The target is a thioredoxin domain-containing protein from Haloarculaceae.

Target sequence: MDTKTEHSVQTVETRDELDDVLATADRVLVMVRTTGCTICKSMEPILDIAAKATDATVVVFNPKHDLDAVEAFDVRSVPTFLLFADGDLIHRRADGFVPAEELIEFTESGSESDV

Starting binder sequence: SLSPEEVMEEFLREMERLAEENGVSREDLEEFKAKFLEIIGSPEELKENIDAYRASMESAIKLLR

Predicted complex (target, then binder):
Amino acid sequence: MDTKTEHSVQTVETRDELDDVLATADRVLVMVRTTGCTICKSMEPILDIAAKATDATVVVFNPKHDLDAVEAFDVRSVPTFLLFADGDLIHRRADGFVPAEELIEFTESGSESDV
Amino acid sequence: SLSPEEVMEEFLREMERLAEENGVSREDLEEFKAKFLEIIGSPEELKENIDAYRASMESAIKLLR
């Protein structure tokens, strides 16, 4: 059981597991999904690319019936992508399918290399 | 019309062609192919949702190098 996995997508099954990842990783990309979401399913190869192409930990999370998680992350549709930096949610987008280059840019955008 | 199996064959052929065009190694292509097929699950699922899976494959494979 490797709880710290470089360059691979993690699936978490509970909010507590998600919180553990958020507490230990500097940058976390979360795809929020539901069971049976075909667009979410089609995003998995792209998530693999993002995990290899960026320094972010990439996580797939299905909140199921956890209404507190849904409300906390303002999840209104799936897939919803959440970007966390140092445990803080800094960006979200819920635009359906996201091409790999755009997901990489999203994943890196909160780094604000903006000086 | 193409059967689900024919759709899968065309999909994989296009994947290999794009991999070659983008300089993706054989090892990376085989890993990508195996993961993608596991995600799709069946030729029927691919055919029913071909637009979503093709967009994903085309987008991801060019970045595998």
């Amino acid at each position: 059981m490797d709880t710290k996995t470089e360059h691979s997508v993690q699936t978490v099954e509970t909010r507590d597991e998600l919180d553990d990842v958020l507490a230990t990783a500097d940058r976390v990309l979360v795809m929020v999904r539901t069971t049976g979401c075909t667009i979410c399913k089609s995003m998995e190869p792209i998530l693999d690319i993002a995990a290899k192409a960026t320094d972010a930990t990439v996580v797939v999370f299905n909140p199921k019936h956890d209404l507190d998680a849904v409300e906390a992350f303002d999840v209104r549709s799936v897939p919803t992508f959440l970007l966390f930096a140092d445990g803080d949610l800094i960006h979200r987008r819920a635009d359906g399918f996201v091409p790999a280059e755009e997901l990489i840019e999203f994943t890196e955008s909160g780094s604000e290399s903006d000086v | 019309s193409l059967s689900p199996e024919e759709v899968m064959e065309e999909f994989l052929r296009e994947m290999e062609r794009l991999a070659e065009e983008n300089g993706v190694s054989r090892e990376d292509l085989e890993e990508f192919k195996a993961k993608f097929l596991e995600i799709i699950g069946s030729p029927e699922e691919l055919k029913e949702n071909i637009d979503a899976y093709r967009a994903s494959m085309e987008s991801a494979i060019k970045l595998l190098r």

All structures and effects described here were computed by prediction, not measured.

## Round 1: Ser56

Alanine in place of the binder's Ser56 lowered predicted affinity. The serine, in helix 3, had rested against target Ser42 and hydrogen-bonded to its backbone. The variant could not be placed reliably, but alanine lacks a hydroxyl, so losing that bond is a plausible cause.

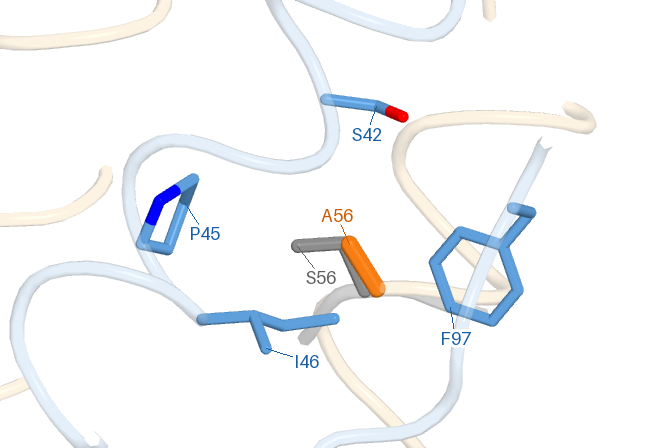
Alanine (orange) in place of Ser56 (gray), with target Ser42, Pro45, Ile46 and Phe97 in blue. The close-ups each come from a single predicted structure, whose polar contacts are dashed; the text counts only contacts that most of the models share.

## Round 2: Tyr53

With threonine in place of Tyr53, the design ranked worse. This helix 3 tyrosine had leaned on target Ser42. Threonine may be too short to do the same, although its position was uncertain.

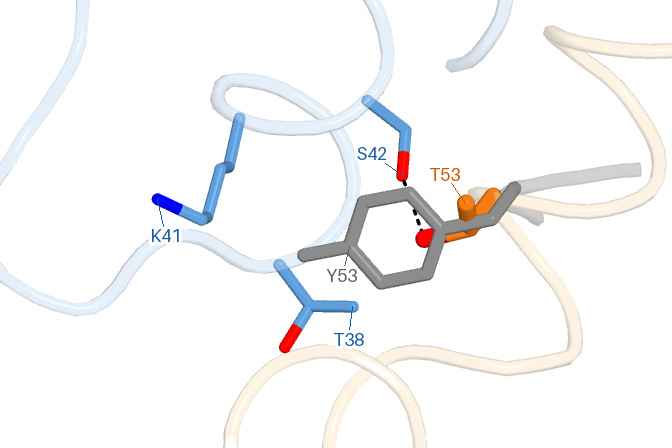
Threonine in place of Tyr53, with target Thr38, Lys41 and Ser42.

## Round 3: Ile39 and Lys62

Lysine in place of Ile39, together with methionine in place of Lys62, weakened predicted binding. The helix 2 isoleucine had covered target Lys41, Glu44 and Pro45, whereas Lys62 had no consistent partner. That makes the isoleucine's loss the likelier cause, but neither substitution was tested alone and no dependable complex emerged.

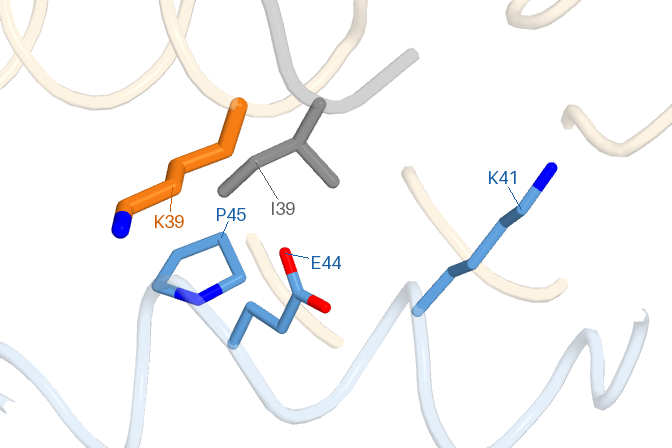
Lysine in place of Ile39, with target Lys41, Glu44 and Pro45.

## Round 4: Phe32

Leucine in place of Phe32 left the ranking about the same, so the starting design remained the incumbent. This helix 2 position went from grazing target Pro45 to grazing target Ile49. Binder Lys35 and Leu63 gained contacts with target Asp48 and Ile104 respectively, while binder Ala60 drew back from Ile49.

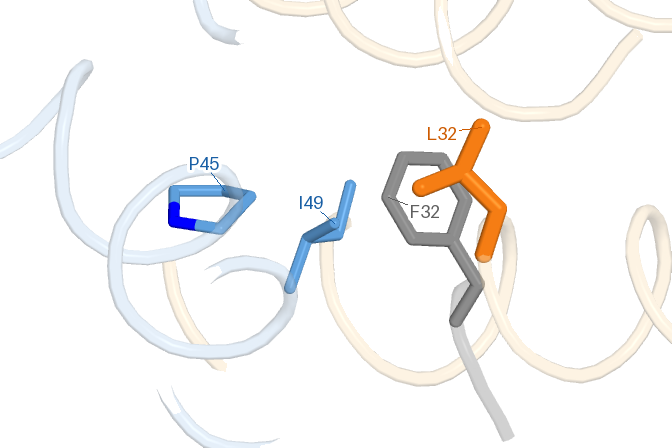
Leucine in place of Phe32, with target Pro45 and Ile49.

## Round 5: Ser56 and Ala60

Glutamine in place of Ser56 and histidine in place of Ala60 made predicted affinity fall sharply. The two small residues had sat against target Ser42 and Ile49 respectively. Larger ones may have held helix 3 off the surface, though the variant's arrangement was unresolved and the blame cannot be divided.

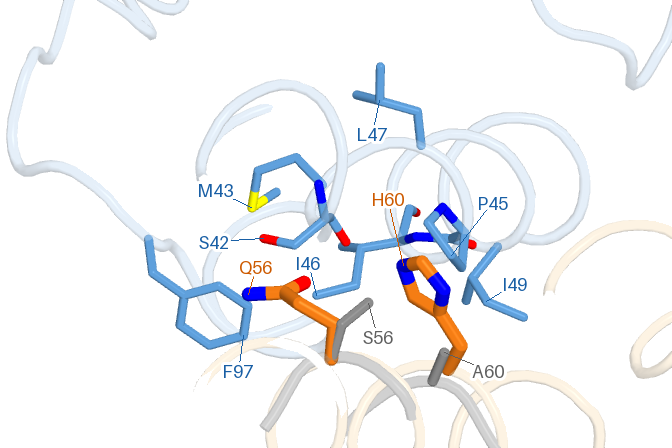
Glutamine and histidine in place of Ser56 and Ala60, overlaid on the earlier pose, with target Ser42, Ile46 and Ile49.

## Round 6: Asn49

Leucine in place of Asn49 was predicted to destabilize the complex. The asparagine, early in helix 3, had touched target Thr38. A polar side chain may suit that neighbour better, but there was no trustworthy structure to confirm it.

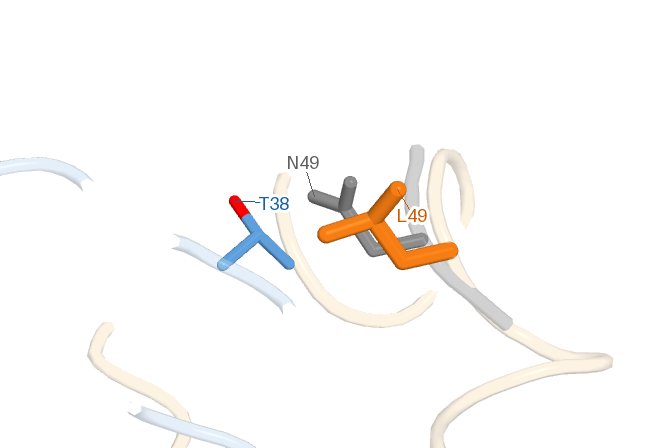
Leucine in place of Asn49, overlaid on the earlier pose, with target Thr38.

## Round 7: Ala52 and Leu63

With isoleucine in place of Ala52 and alanine in place of Leu63, the design ranked far better and became the incumbent. In helix 3, Ala52 had only brushed target Ser42 and Phe97; isoleucine settled against Phe97, as did binder Ser56. Ala63 kept leucine's contact with target Ile49 but gave up Ala100 and Glu101, and binder Ala60 loosened from Ile49.

Covering the aromatic ring with a nonpolar side chain probably helped, and trimming position 63 may have let the helix sit better. Neither substitution can be credited alone.

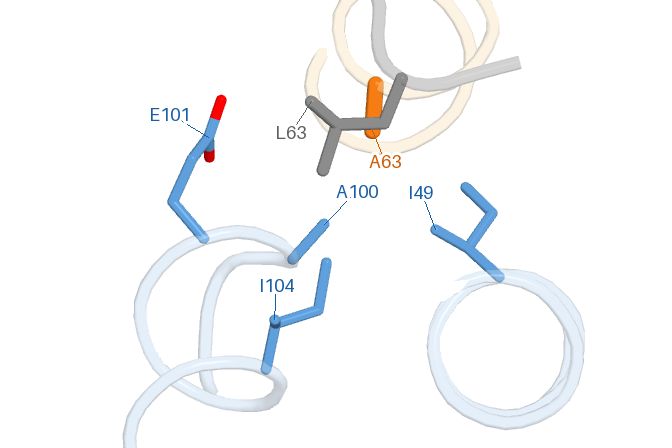
Alanine in place of Leu63, with target Ile49, Ala100, Glu101 and Ile104.

## Round 8: Ser59

Leucine in place of Ser59 gave much weaker predicted binding than the new incumbent. This helix 3 serine had hydrogen-bonded to the backbone of target Ala100. Leucine's side chain cannot do so and needs more room, which may explain why the variant found no convincing placement.

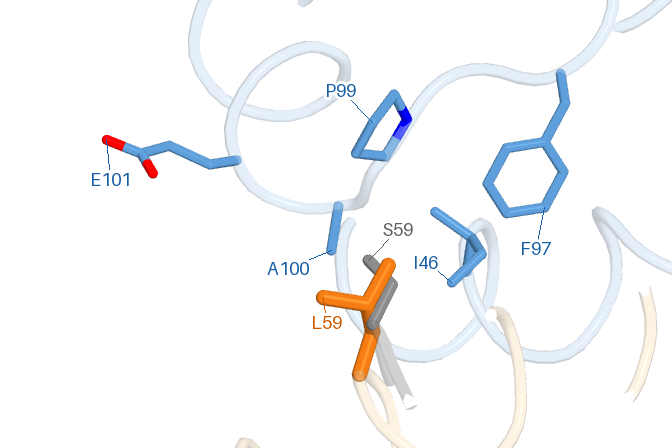
Leucine in place of Ser59, with target Phe97, Pro99 and Ala100.

## Round 9: Ala60

Methionine in place of Ala60 was expected to reduce affinity greatly. Alanine had skimmed target Pro45, Ile46 and Ile49, and methionine pressed more fully on Pro45 and Ile49. Added contact does not explain the loss; perhaps the longer side chain crowded a closely fitting helix.

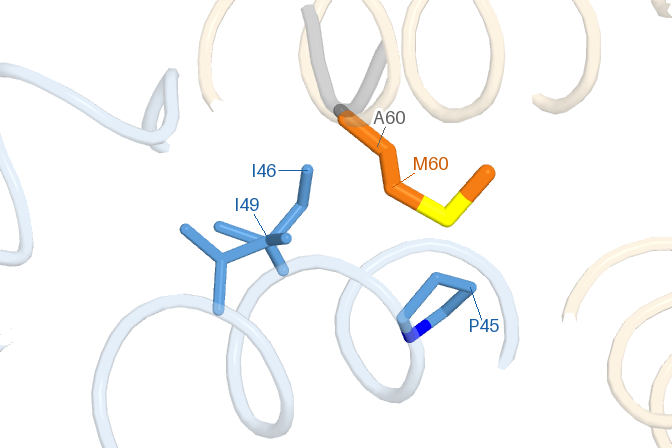
Methionine in place of Ala60, with target Pro45, Ile46 and Ile49.

## Round 10: Phe36 and Ile39

Aspartate in place of Phe36, combined with tyrosine in place of Ile39, ranked worse. Aspartate hardly reached target Pro45, which phenylalanine had covered. Tyrosine kept isoleucine's contacts with target Glu44 and Pro45 but lost Lys41. Removing nonpolar cover from the proline is a reasonable explanation, though either helix 2 substitution could have contributed.

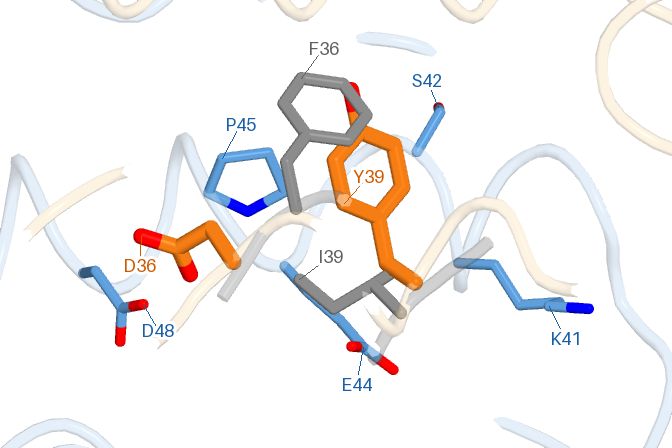
Aspartate and tyrosine in place of Phe36 and Ile39, with target Lys41, Glu44 and Pro45.

## Round 11: Tyr53

With glutamate in place of Tyr53, predicted affinity fell steeply. The incumbent's ring had lain against target Thr38 and Ser42, whereas the variant had no well-defined binding position. Together with the threonine result, this suggests that the site favors a broad ring over smaller polar or charged groups.

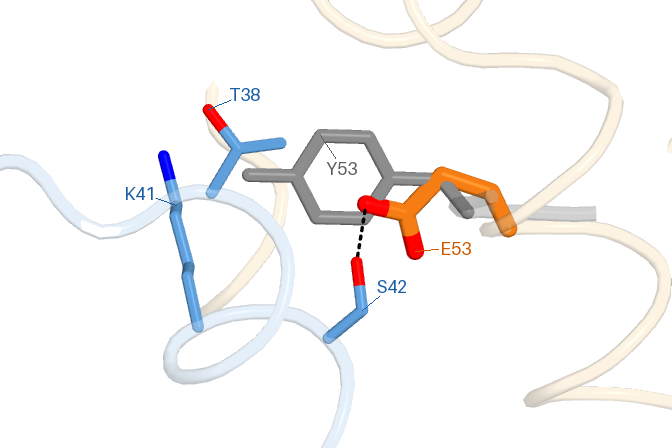
Glutamate in place of Tyr53, with target Thr38, Lys41 and Ser42.

## Round 12: Gly41

Glutamate in place of Gly41 was predicted to stabilize the complex and was carried forward. The glycine, in the loop between helices 2 and 3, had made no lasting contact. Glutamate formed a salt bridge with target Lys41, a pairing of opposite charges that likely contributed to the gain.

Elsewhere, binder Lys35 gained a salt bridge with target Glu44 and contact with Pro45, and binder Phe32 reached target Ile49. Binder Ile39 and Tyr53 let go of target Lys41 and Ser42 respectively.

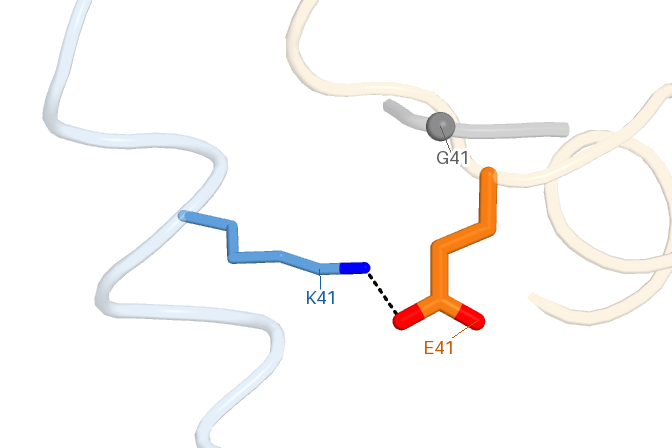
Glutamate in place of Gly41, with target Lys41.

## Round 13: Ser56

Tyrosine in place of Ser56 ranked far worse. Serine had fitted against target Ser42 and Phe97 while bonding to the Ser42 backbone, and the variant could not be positioned with certainty. Alanine, glutamine and tyrosine had all appeared in poorer designs, suggesting that both small size and a well-placed hydroxyl matter.

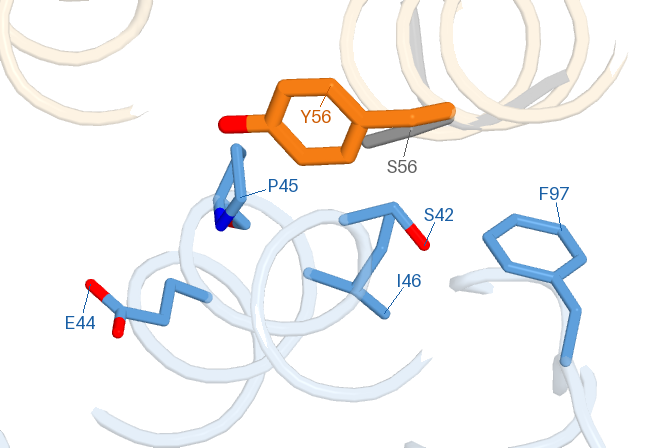
Tyrosine in place of Ser56, overlaid on the earlier pose, with target Ser42, Pro45 and Phe97.

## Round 14: Phe32

Leucine in place of Phe32, tried on the current incumbent, raised predicted affinity and was kept. Phenylalanine had by now been resting on target Pro45 and Ile49, while leucine only grazed Pro45, so the contacts do not explain the gain. The same substitution had been neutral in round 4: its effect depended on the rest of the binder.

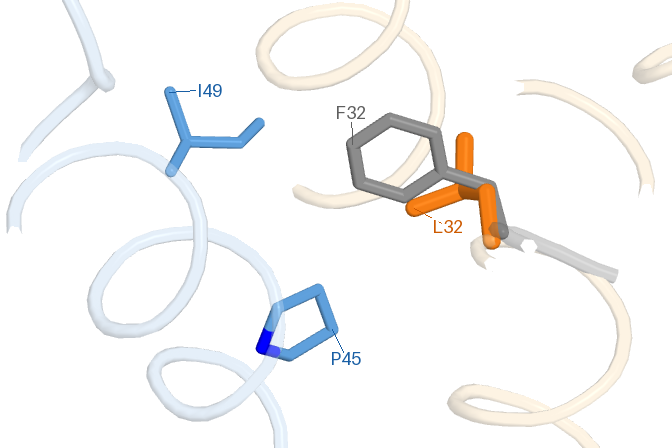
Leucine in place of Phe32, with target Pro45 and Ile49.

## Round 15: Glu31 and Glu45

Proline in place of Glu31 and aspartate in place of Glu45 left predicted binding essentially unchanged and were not kept. Proline, in helix 2, lost a salt bridge with target Lys52, while aspartate, in helix 3, preserved one with target Lys41. Binder Ile39 and Ile52 gained contacts with target Lys41 and Thr38 respectively, and binder Lys35 stopped packing against target Glu44. These changes may have cancelled out.

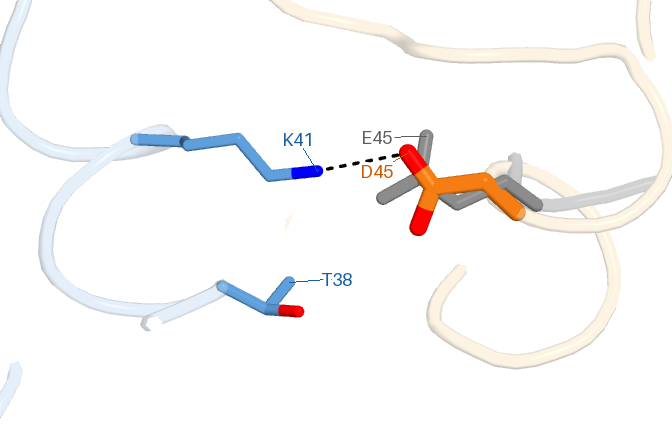
Aspartate in place of Glu45, with target Thr38 and Lys41.

## Round 16: Tyr53 and Ala60

Arginine in place of Tyr53, with glutamate in place of Ala60, was predicted to destabilize the complex severely. Tyrosine had contacted target Thr38, and alanine had lightly touched target Ile46 and Ile49. A larger, charged group beside those isoleucines could be costly, as could losing the ring, but the variant's geometry was too uncertain to tell.

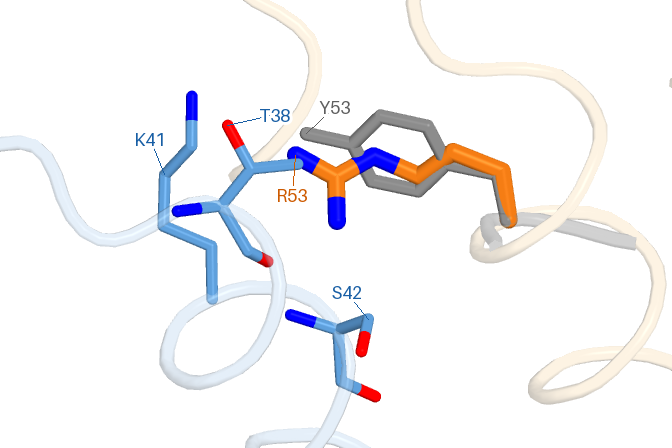
Arginine in place of Tyr53, overlaid on the earlier pose, with target Thr38, Lys41 and Ser42.

## Round 17: Leu18 and Phe36

Phenylalanine in place of Leu18 and methionine in place of Phe36 ranked about level with the incumbent, which stayed. Position 18, in helix 1, had no regular target contact either way. Methionine lay against target Pro45 as phenylalanine had, suggesting that nonpolar bulk can serve there without a ring.

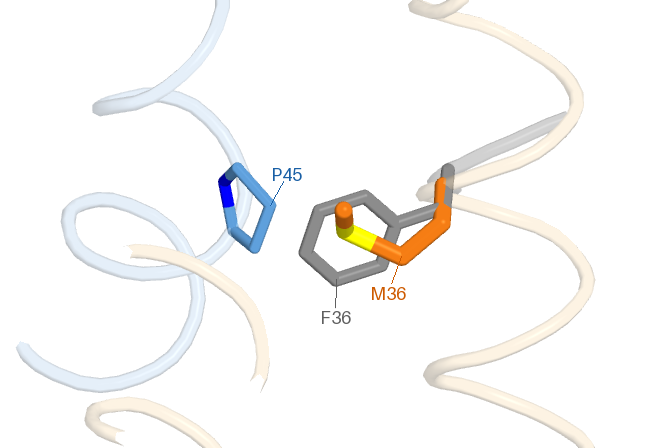
Methionine in place of Phe36, with target Pro45.

## What the target favors

The best design came from round 14 and ranked far better than the start. It carried leucine in place of Phe32, glutamate in place of Gly41, isoleucine in place of Ala52 and alanine in place of Leu63.

Final binder sequence: SLSPEEVMEEFLREMERLAEENGVSREDLEELKAKFLEIIESPEELKENIDIYRASMESAIKALR

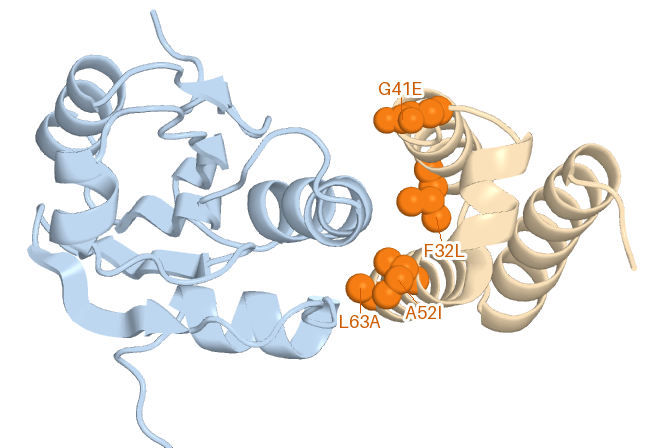
The final complex, with the target pale blue, the binder pale orange and side chains that differ from the start as orange spheres.

The predictions favor a closely fitting helix 3, with serines at 56 and 59 bonding to the backbone of target Ser42 and Ala100, and a small residue at 60. Binder Asn49 and Tyr53 meet target Thr38, Ala55 joins the serines against target Phe97, and Ala63 and Leu64 cover target Ile49. Isoleucine at 52, which ended up against target Ile39, is favored in combination with alanine at 63.

On helix 2, they favor leucine at 32 in this setting and nonpolar side chains at 36 and 39 over target Pro45. Complementary charges complete the interface: acidic residues at 41 and 45 for target Lys41, lysine at 35 for target Glu44 and Asp48, and an apparently dispensable glutamate at 31 for target Lys52. The predictions argue against replacing either serine, enlarging Ala60, giving up Tyr53 or putting leucine at 49. On the less certain evidence of paired substitutions, they also disfavor charge at 36 or 39.